Designing a minibinder against a mycobacterial polyketide synthase

The target is phthioceranic/hydroxyphthioceranic acid synthase from Mycobacterium, possibly a single domain of it.

Target sequence: MQRSERSQLRAELAELPLDEWPTRLRRLISEQVSLILRRTIDPDRPLTDYGLDSLGNLELRTRIETETGIRISSTDITTVRGLADHLCKKLAPAEDAPATM

Starting binder: SPEDMFEDFTEEEIRILIKMMENRTEELKYELREILRSGGNPEEARRIMRRIGFHQRLLRRAKRALEEMIRERERRR

A model of the two together, with the target as the first chain:
Amino acid sequence: MQRSERSQLRAELAELPLDEWPTRLRRLISEQVSLILRRTIDPDRPLTDYGLDSLGNLELRTRIETETGIRISSTDITTVRGLADHLCKKLAPAEDAPATM
Amino acid sequence: SPEDMFEDFTEEEIRILIKMMENRTEELKYELREILRSGGNPEEARRIMRRIGFHQRLLRRAKRALEEMIRERERRR
Repeated sequence: MQRSERSQLRAELAELPLDEWPTRLRRLISEQVSLILRRTIDPDRPLTDYGLDSLGNLELRTRIETETGIRISSTDITTVRGLADHLCKKLAPAEDAPATM
Repeated sequence: SPEDMFEDFTEEEIRILIKMMENRTEELKYELREILRSGGNPEEARRIMRRIGFHQRLLRRAKRALEEMIRERERRR
């Protein structure tokens, strides 16, 4: 059961080009943030500008870990875009450079 | 583990978080009562109930983390 949630995200990402992963992850993060802050989020504005306090920070990190399996630190919570890029690096294959022809 | 989320917090920070979680839970319970009293949106009520449960679970984890930190501090004296 617990594996199926992570498998769903991984399956969705696997169907997308790697350059679309940040957009998909921004959508995930925005959904979680909306539960906490109940407002529309500019992906480039610091979440603290929207009133995200230390409890909200912890809540968001916990929800993200549940959805992705990635533990993140309090300082990784910057903007929706910044966090999405951070998660993308953690989820993407490290050797995605073109090594084969 | 879930308790590892508190590794970077001081004892004082966890105490503050615990108070914040308790306050937030009370706020959510008040909101839930108002929605139920007014015959409000059932979907909104379910969302609030899930959030109350989330905070109660997080509160238990925070209390366990605080107990471990106090025990560790006492041992290192």

All structures and binding outcomes here come from computer prediction, and none has been measured.

1. The starting binder serves as the parent sequence. The first mutant carries L58->I in helix 2, where the leucine rests against the target's own L58. The change is predicted to weaken binding and is dropped. No reliable bound structure emerges, perhaps because isoleucine, which branches nearer the backbone, fits this spot less well.

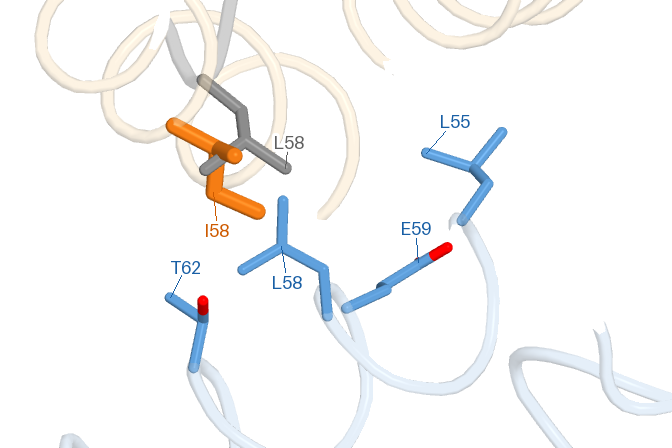
Binder change L58->I near target L55, L58, E59 and T62, with the old side chain gray, the new one orange and the target's residues blue. The close-ups each come from a single predicted structure, whose polar contacts are dashed; the description keeps to bonds found in a majority of the models.

2. This mutant combines E7->S, E31->K, R51->K and H55->K. E7 has no lasting contact, E31 forms a salt bridge with target R38, and R51 and H55 both engage target E59. Predicted binding weakens, so the parent sequence stays. The placement becomes uncertain. Lysine at 31 could repel R38, but no single change can be blamed.

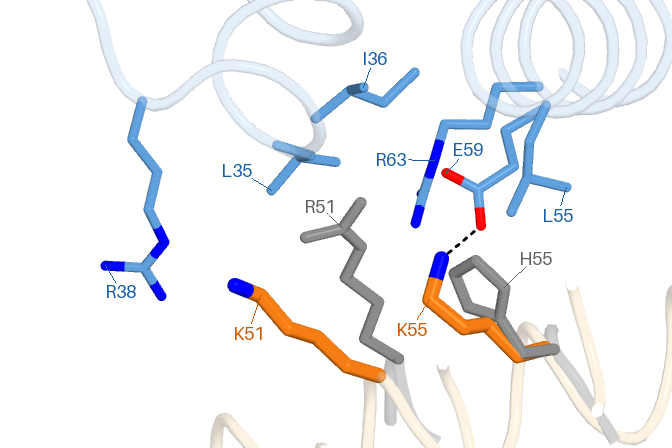
Binder changes R51->K and H55->K near target R38, L55, E59 and R63.

3. F9->Y alters a residue in the binder's N-terminal loop that only grazes target R61. The mutant is predicted to strengthen binding greatly and becomes the parent sequence. Y9 lies against R61 and hydrogen-bonds to it. The added hydroxyl probably gives the arginine a polar partner that phenylalanine cannot offer.

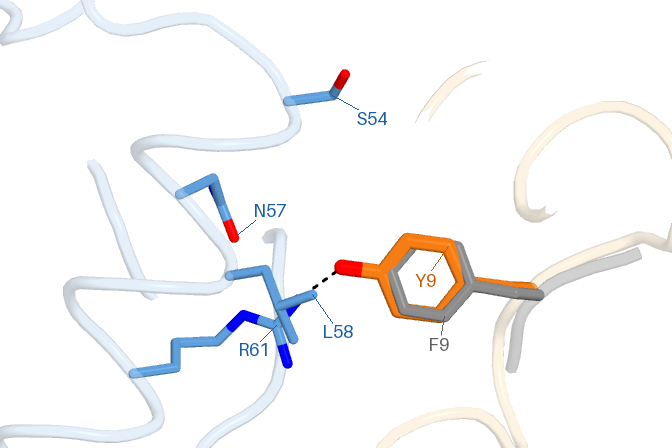
Binder change F9->Y near target S54, N57, L58 and R61.

4. H55->Y replaces a helix 2 histidine that touches target L55 and hydrogen-bonds to target E59. Predicted binding is essentially unchanged, and the parent sequence keeps histidine. Tyrosine preserves both contacts and also leans on E59, suggesting that either polar ring can do the job.

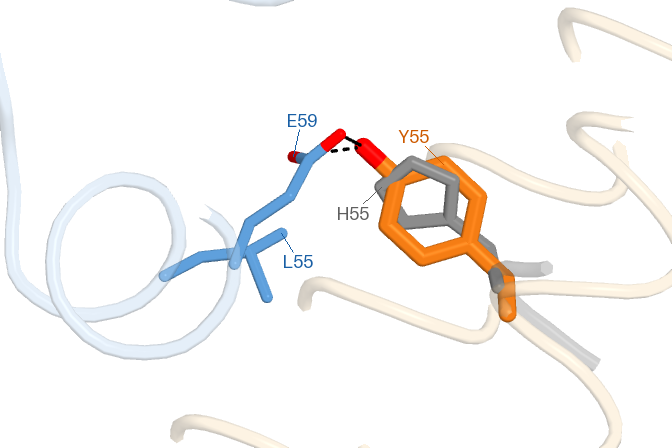
Binder change H55->Y near target L55 and E59.

5. Next come L17->F, E31->A, R51->I and L58->Q. On the target, L17 touches S54 and L55, E31 pairs with R38, R51 pairs with E59, and L58 meets L58. Together the changes are predicted to weaken binding severely and are discarded. The complex cannot be modelled reliably, plausibly because charge pairing and hydrophobic packing are disturbed at once.

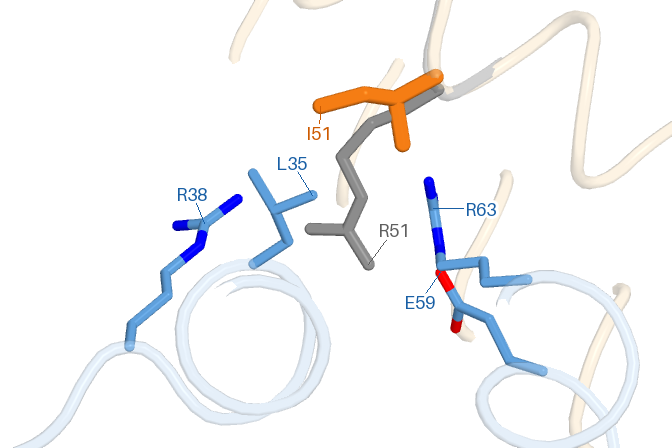
Binder change R51->I, overlaid on the parent's pose, near target L35, R38, E59 and R63.

6. This mutant has M5->H, F6->I, Y9->W and L28->K. M5 and F6 cover target L58, with M5 also reaching T62. Y9 bonds to target R61, and L28 brushes target R38. A large loss of binding is predicted, and the parent sequence stands. No dependable pose results. Reshaping the loop's packing and removing the tyrosine hydroxyl may both contribute.

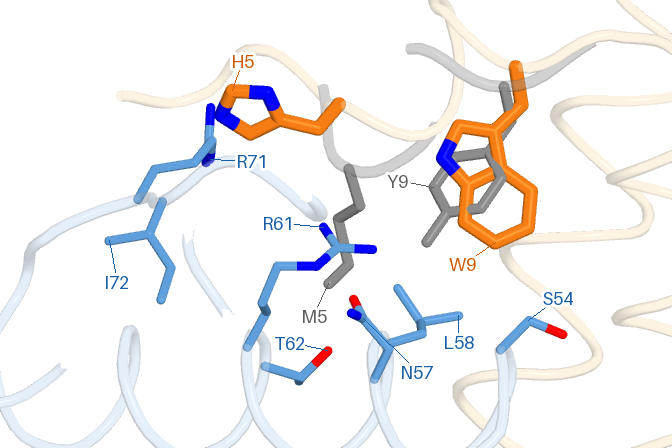
Binder changes Y9->W and M5->H, overlaid on the parent's pose, near target L58, R61 and T62.

7. Y9->D puts an acid in place of the tyrosine that lies against target R61 and hydrogen-bonds to it. This is predicted to weaken binding, so Y9 stays. Despite its complementary charge, D9 makes no lasting contact and is probably too short. Meanwhile binder E7 gains a salt bridge with target R71, while binder D4 trades its own for a backbone hydrogen bond.

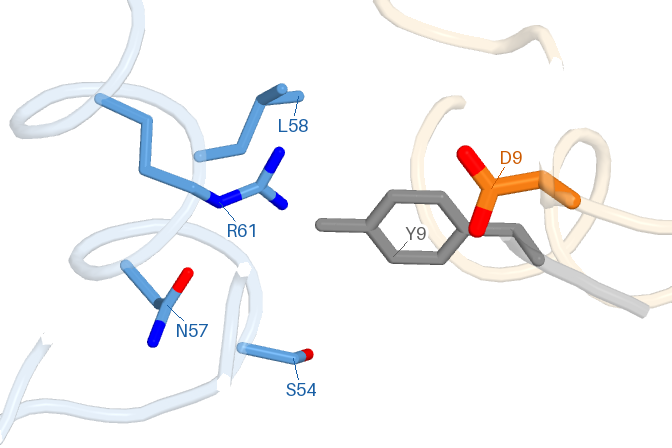
Binder change Y9->D near target S54, N57, L58 and R61.

8. In helix 1, L17->I changes a leucine nestled against target S54 and L55. Binding is predicted to weaken, and leucine is retained. I17 still touches S54 but loses L55, suggesting that leucine's shape matters. A new hydrogen bond from binder R51 to the backbone of target I36 apparently fails to compensate.

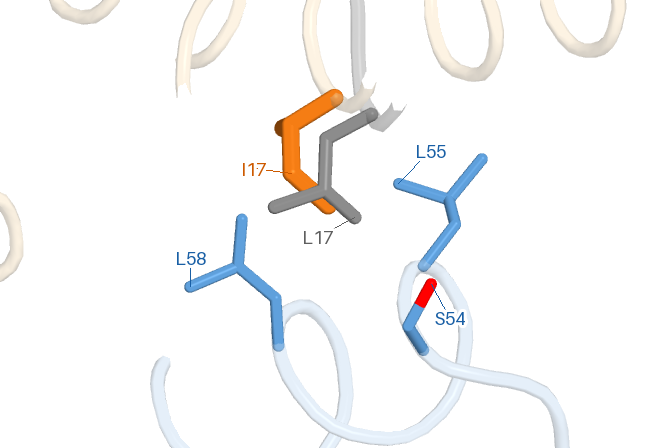
Binder change L17->I near target S54, L55 and L58.

9. L58->D introduces a charge where the binder's leucine meets target L58. The mutant is predicted to weaken binding sharply and is set aside. It has no trustworthy bound structure, probably because a carboxylate gives up water at this greasy surface and gains little in return.

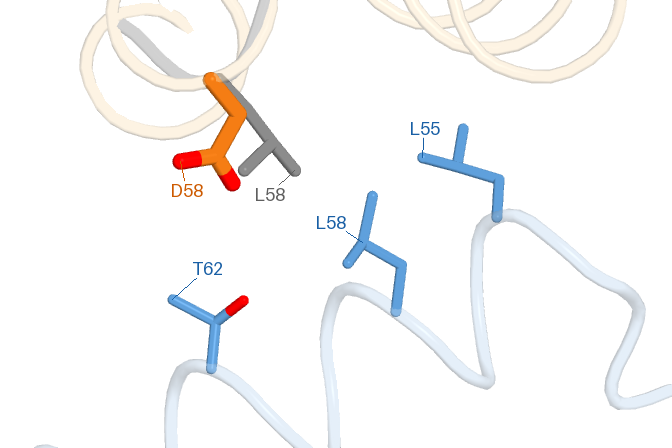
Binder change L58->D, overlaid on the parent's pose, near target L55, L58 and T62.

10. L58->F places a larger hydrophobic side chain at the same contact with target L58. Much weaker binding is predicted, and the parent sequence is unchanged. Again the pose is uncertain. Taken with the isoleucine and aspartate mutants, this suggests that the site needs leucine's shape as well as its nonpolar character.

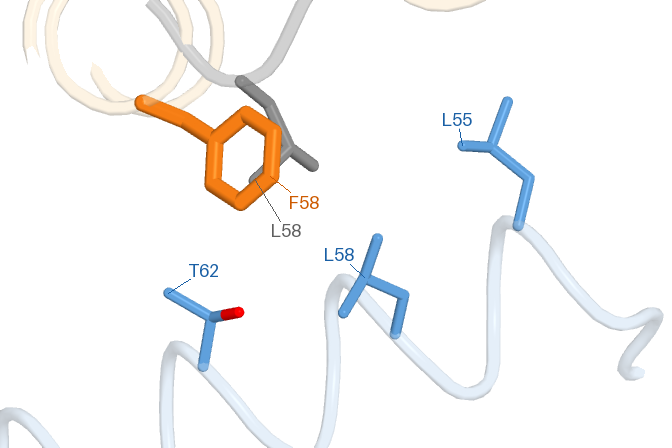
Binder change L58->F near target L55, L58 and T62.

11. The next mutant joins D4->N, D8->T, Y9->T and F54->A. On the target, D4 pairs with R71, D8 grazes S73, Y9 bonds to R61, and F54 spreads over E59, T62 and R63. The set is predicted to weaken binding greatly and is not kept. No reliable complex is obtained. Losing both aromatic rings is a likely cause, though their effects cannot be separated from the rest.

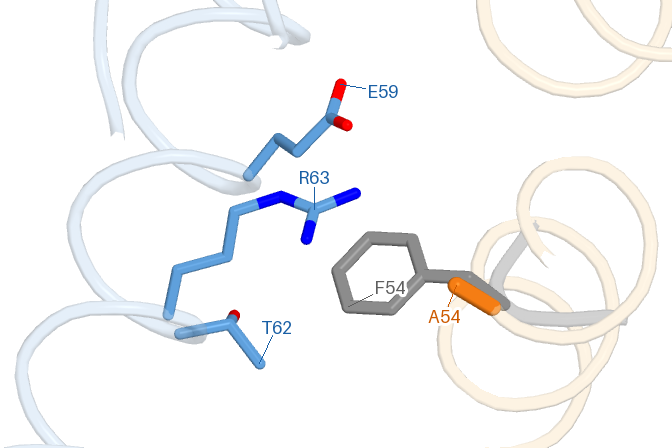
Binder change F54->A, overlaid on the parent's pose, near target E59, T62 and R63.

12. D8->E lengthens a loop residue that only skims target S73. The change is predicted to strengthen binding, and this mutant becomes the parent sequence. E8 forms a salt bridge with target R61 and hydrogen-bonds to the side chain and backbone of target S74, while binder M5 now touches R61 too. The extra methylene probably brings the carboxylate within reach of these partners.

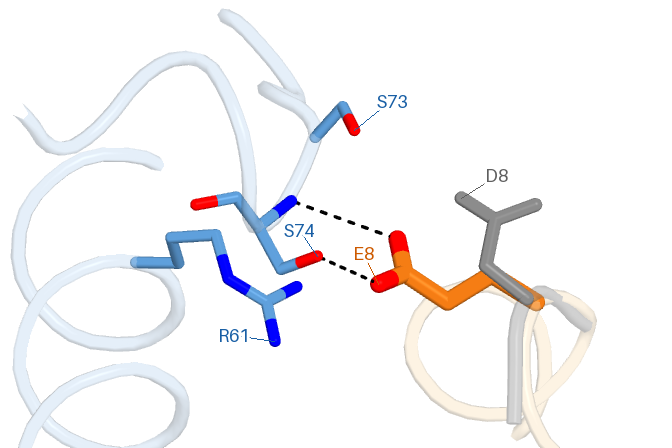
Binder change D8->E near target R61, S73 and S74.

13. D4->E, F6->L, Y9->M and E31->L are made together. The old residues contact target R71, L58, R61 and R38, respectively. Predicted binding weakens greatly, so none is adopted. E4 still pairs with R71 but approaches the like charge of target E65, and L31 touches R38 without a salt bridge. L6 and M9 make no lasting contact, and binder E8 loses its bridge to R61, suggesting that the loop has loosened.

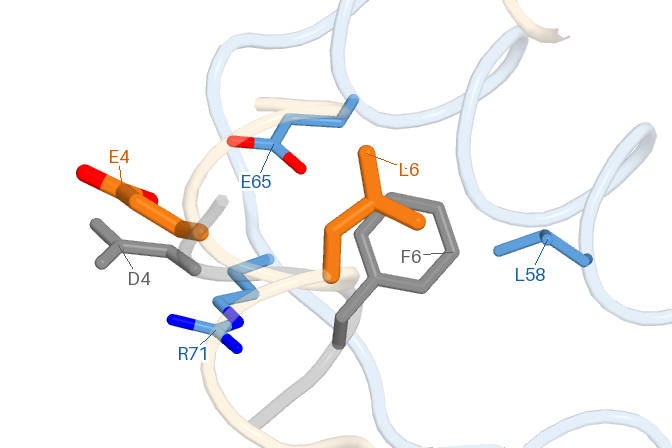
Binder changes D4->E and F6->L near target L58, E65 and R71.

14. This mutant carries D4->A, M5->I, I16->H and A62->G. D4 touches target R71 and forms a salt bridge with it, M5 lies on target L58, R61 and T62, and the other two have no steady partner. The combination is predicted to strengthen binding, and all four changes enter the parent sequence. A4 touches R71 without the bridge, I5 keeps methionine's partners, H16 grazes target S54, and G62 makes no steady contact. These contacts do not explain the gain, and no one change can be credited.

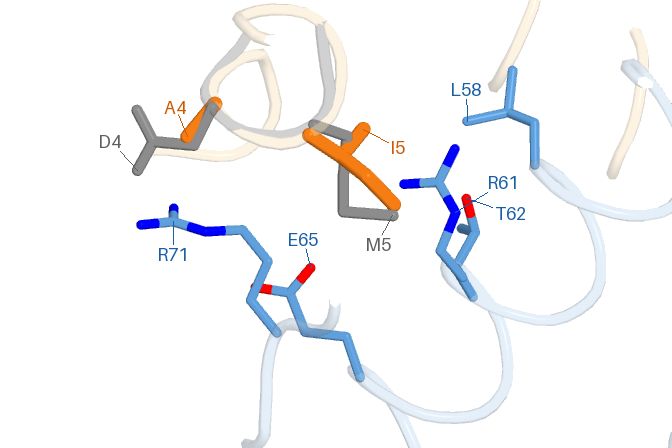
Binder changes M5->I and D4->A near target L58, R61, T62 and R71.

15. Y9->I, M20->L, E31->Y and I48->Y follow. Y9 bonds to target R61, M20 touches target D53 and L55, E31 pairs with target R38, and I48 has no steady partner. The mutant is predicted to weaken binding substantially and is dropped. I9 loses R61, L20 keeps only L55, and both new tyrosines merely brush R38. Binder E8 also loses its bonds to target R61 and S74, hinting that it relies on neighboring Y9.

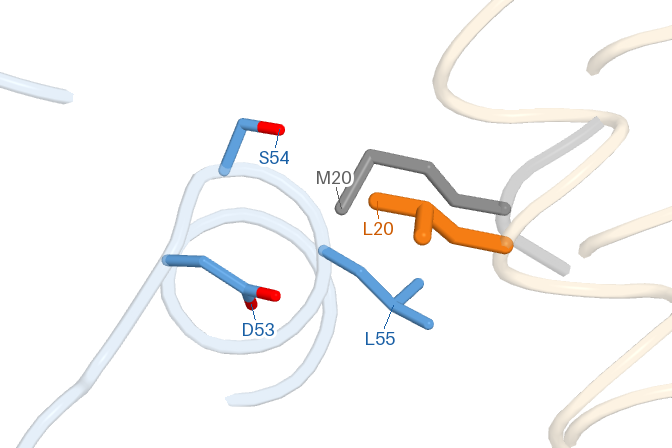
Binder change M20->L near target D53, S54 and L55.

16. E8->D, Y9->E, R24->A and E31->Q alter a set of polar contacts. On the target, E8 engages R61 and S74, Y9 bonds to R61, R24 bridges D53 and E59 while touching L55, and E31 pairs with R38. A steep fall in binding is predicted, and the parent sequence stays. D8 bonds to target S73 instead and E9 forms a salt bridge with R61, but A24 only grazes L55 and Q31 loses R38. The lost interactions probably outweigh the new ones.

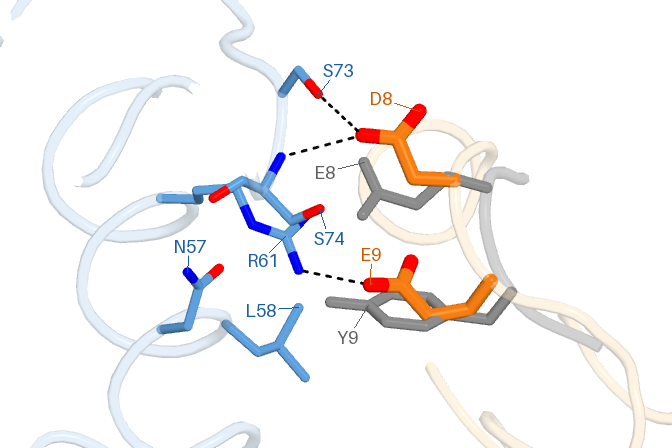
Binder changes E8->D and Y9->E near target R61, S73 and S74.

The best design is mutant 14, which carries D4->A, M5->I, D8->E, F9->Y, I16->H and A62->G and is predicted to bind far more strongly than the starting binder.

Final binder: SPEAIFEEYTEEEIRHLIKMMENRTEELKYELREILRSGGNPEEARRIMRRIGFHQRLLRRGKRALEEMIRERERRR

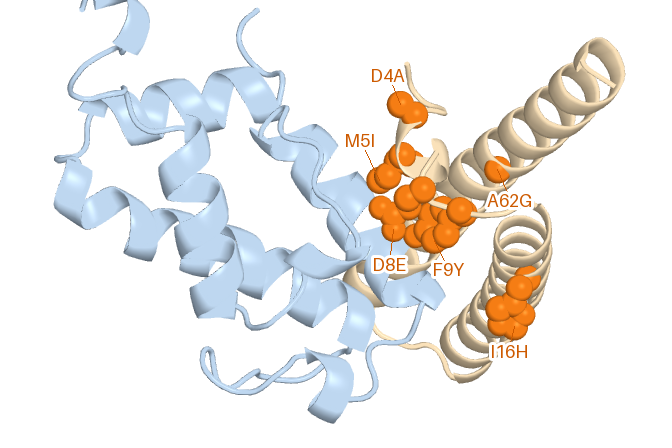
The final complex, with the target pale blue, the binder pale orange and the side chains that differ from the start as orange spheres.

The predictions favor a binder that covers target L55 and L58 with well-fitted nonpolar side chains: I5, F6, L17, M20, M21 and L58. Leucine is preferred to isoleucine at binder position 17, and to isoleucine, phenylalanine or aspartate at 58. Beside this patch, the clearest predicted gains come from tyrosine at 9, which hydrogen-bonds to target R61, and glutamate at 8, which reaches target R61 and S74. A short aspartate does less well at either position.

Around the edge, the favored design pairs R24 with target D53 and E59, R51 with E59, and E31 with R38, and lays F54 across target E59, T62 and R63. These binder residues were changed only in groups, so their individual importance is less certain. Binder position 55 accepts histidine or tyrosine as a partner for E59, and the salt bridge to target R71 appears dispensable. Above all, the predictions argue against reshaping the binder's interface leucines or giving up the tyrosine and glutamate that meet target R61.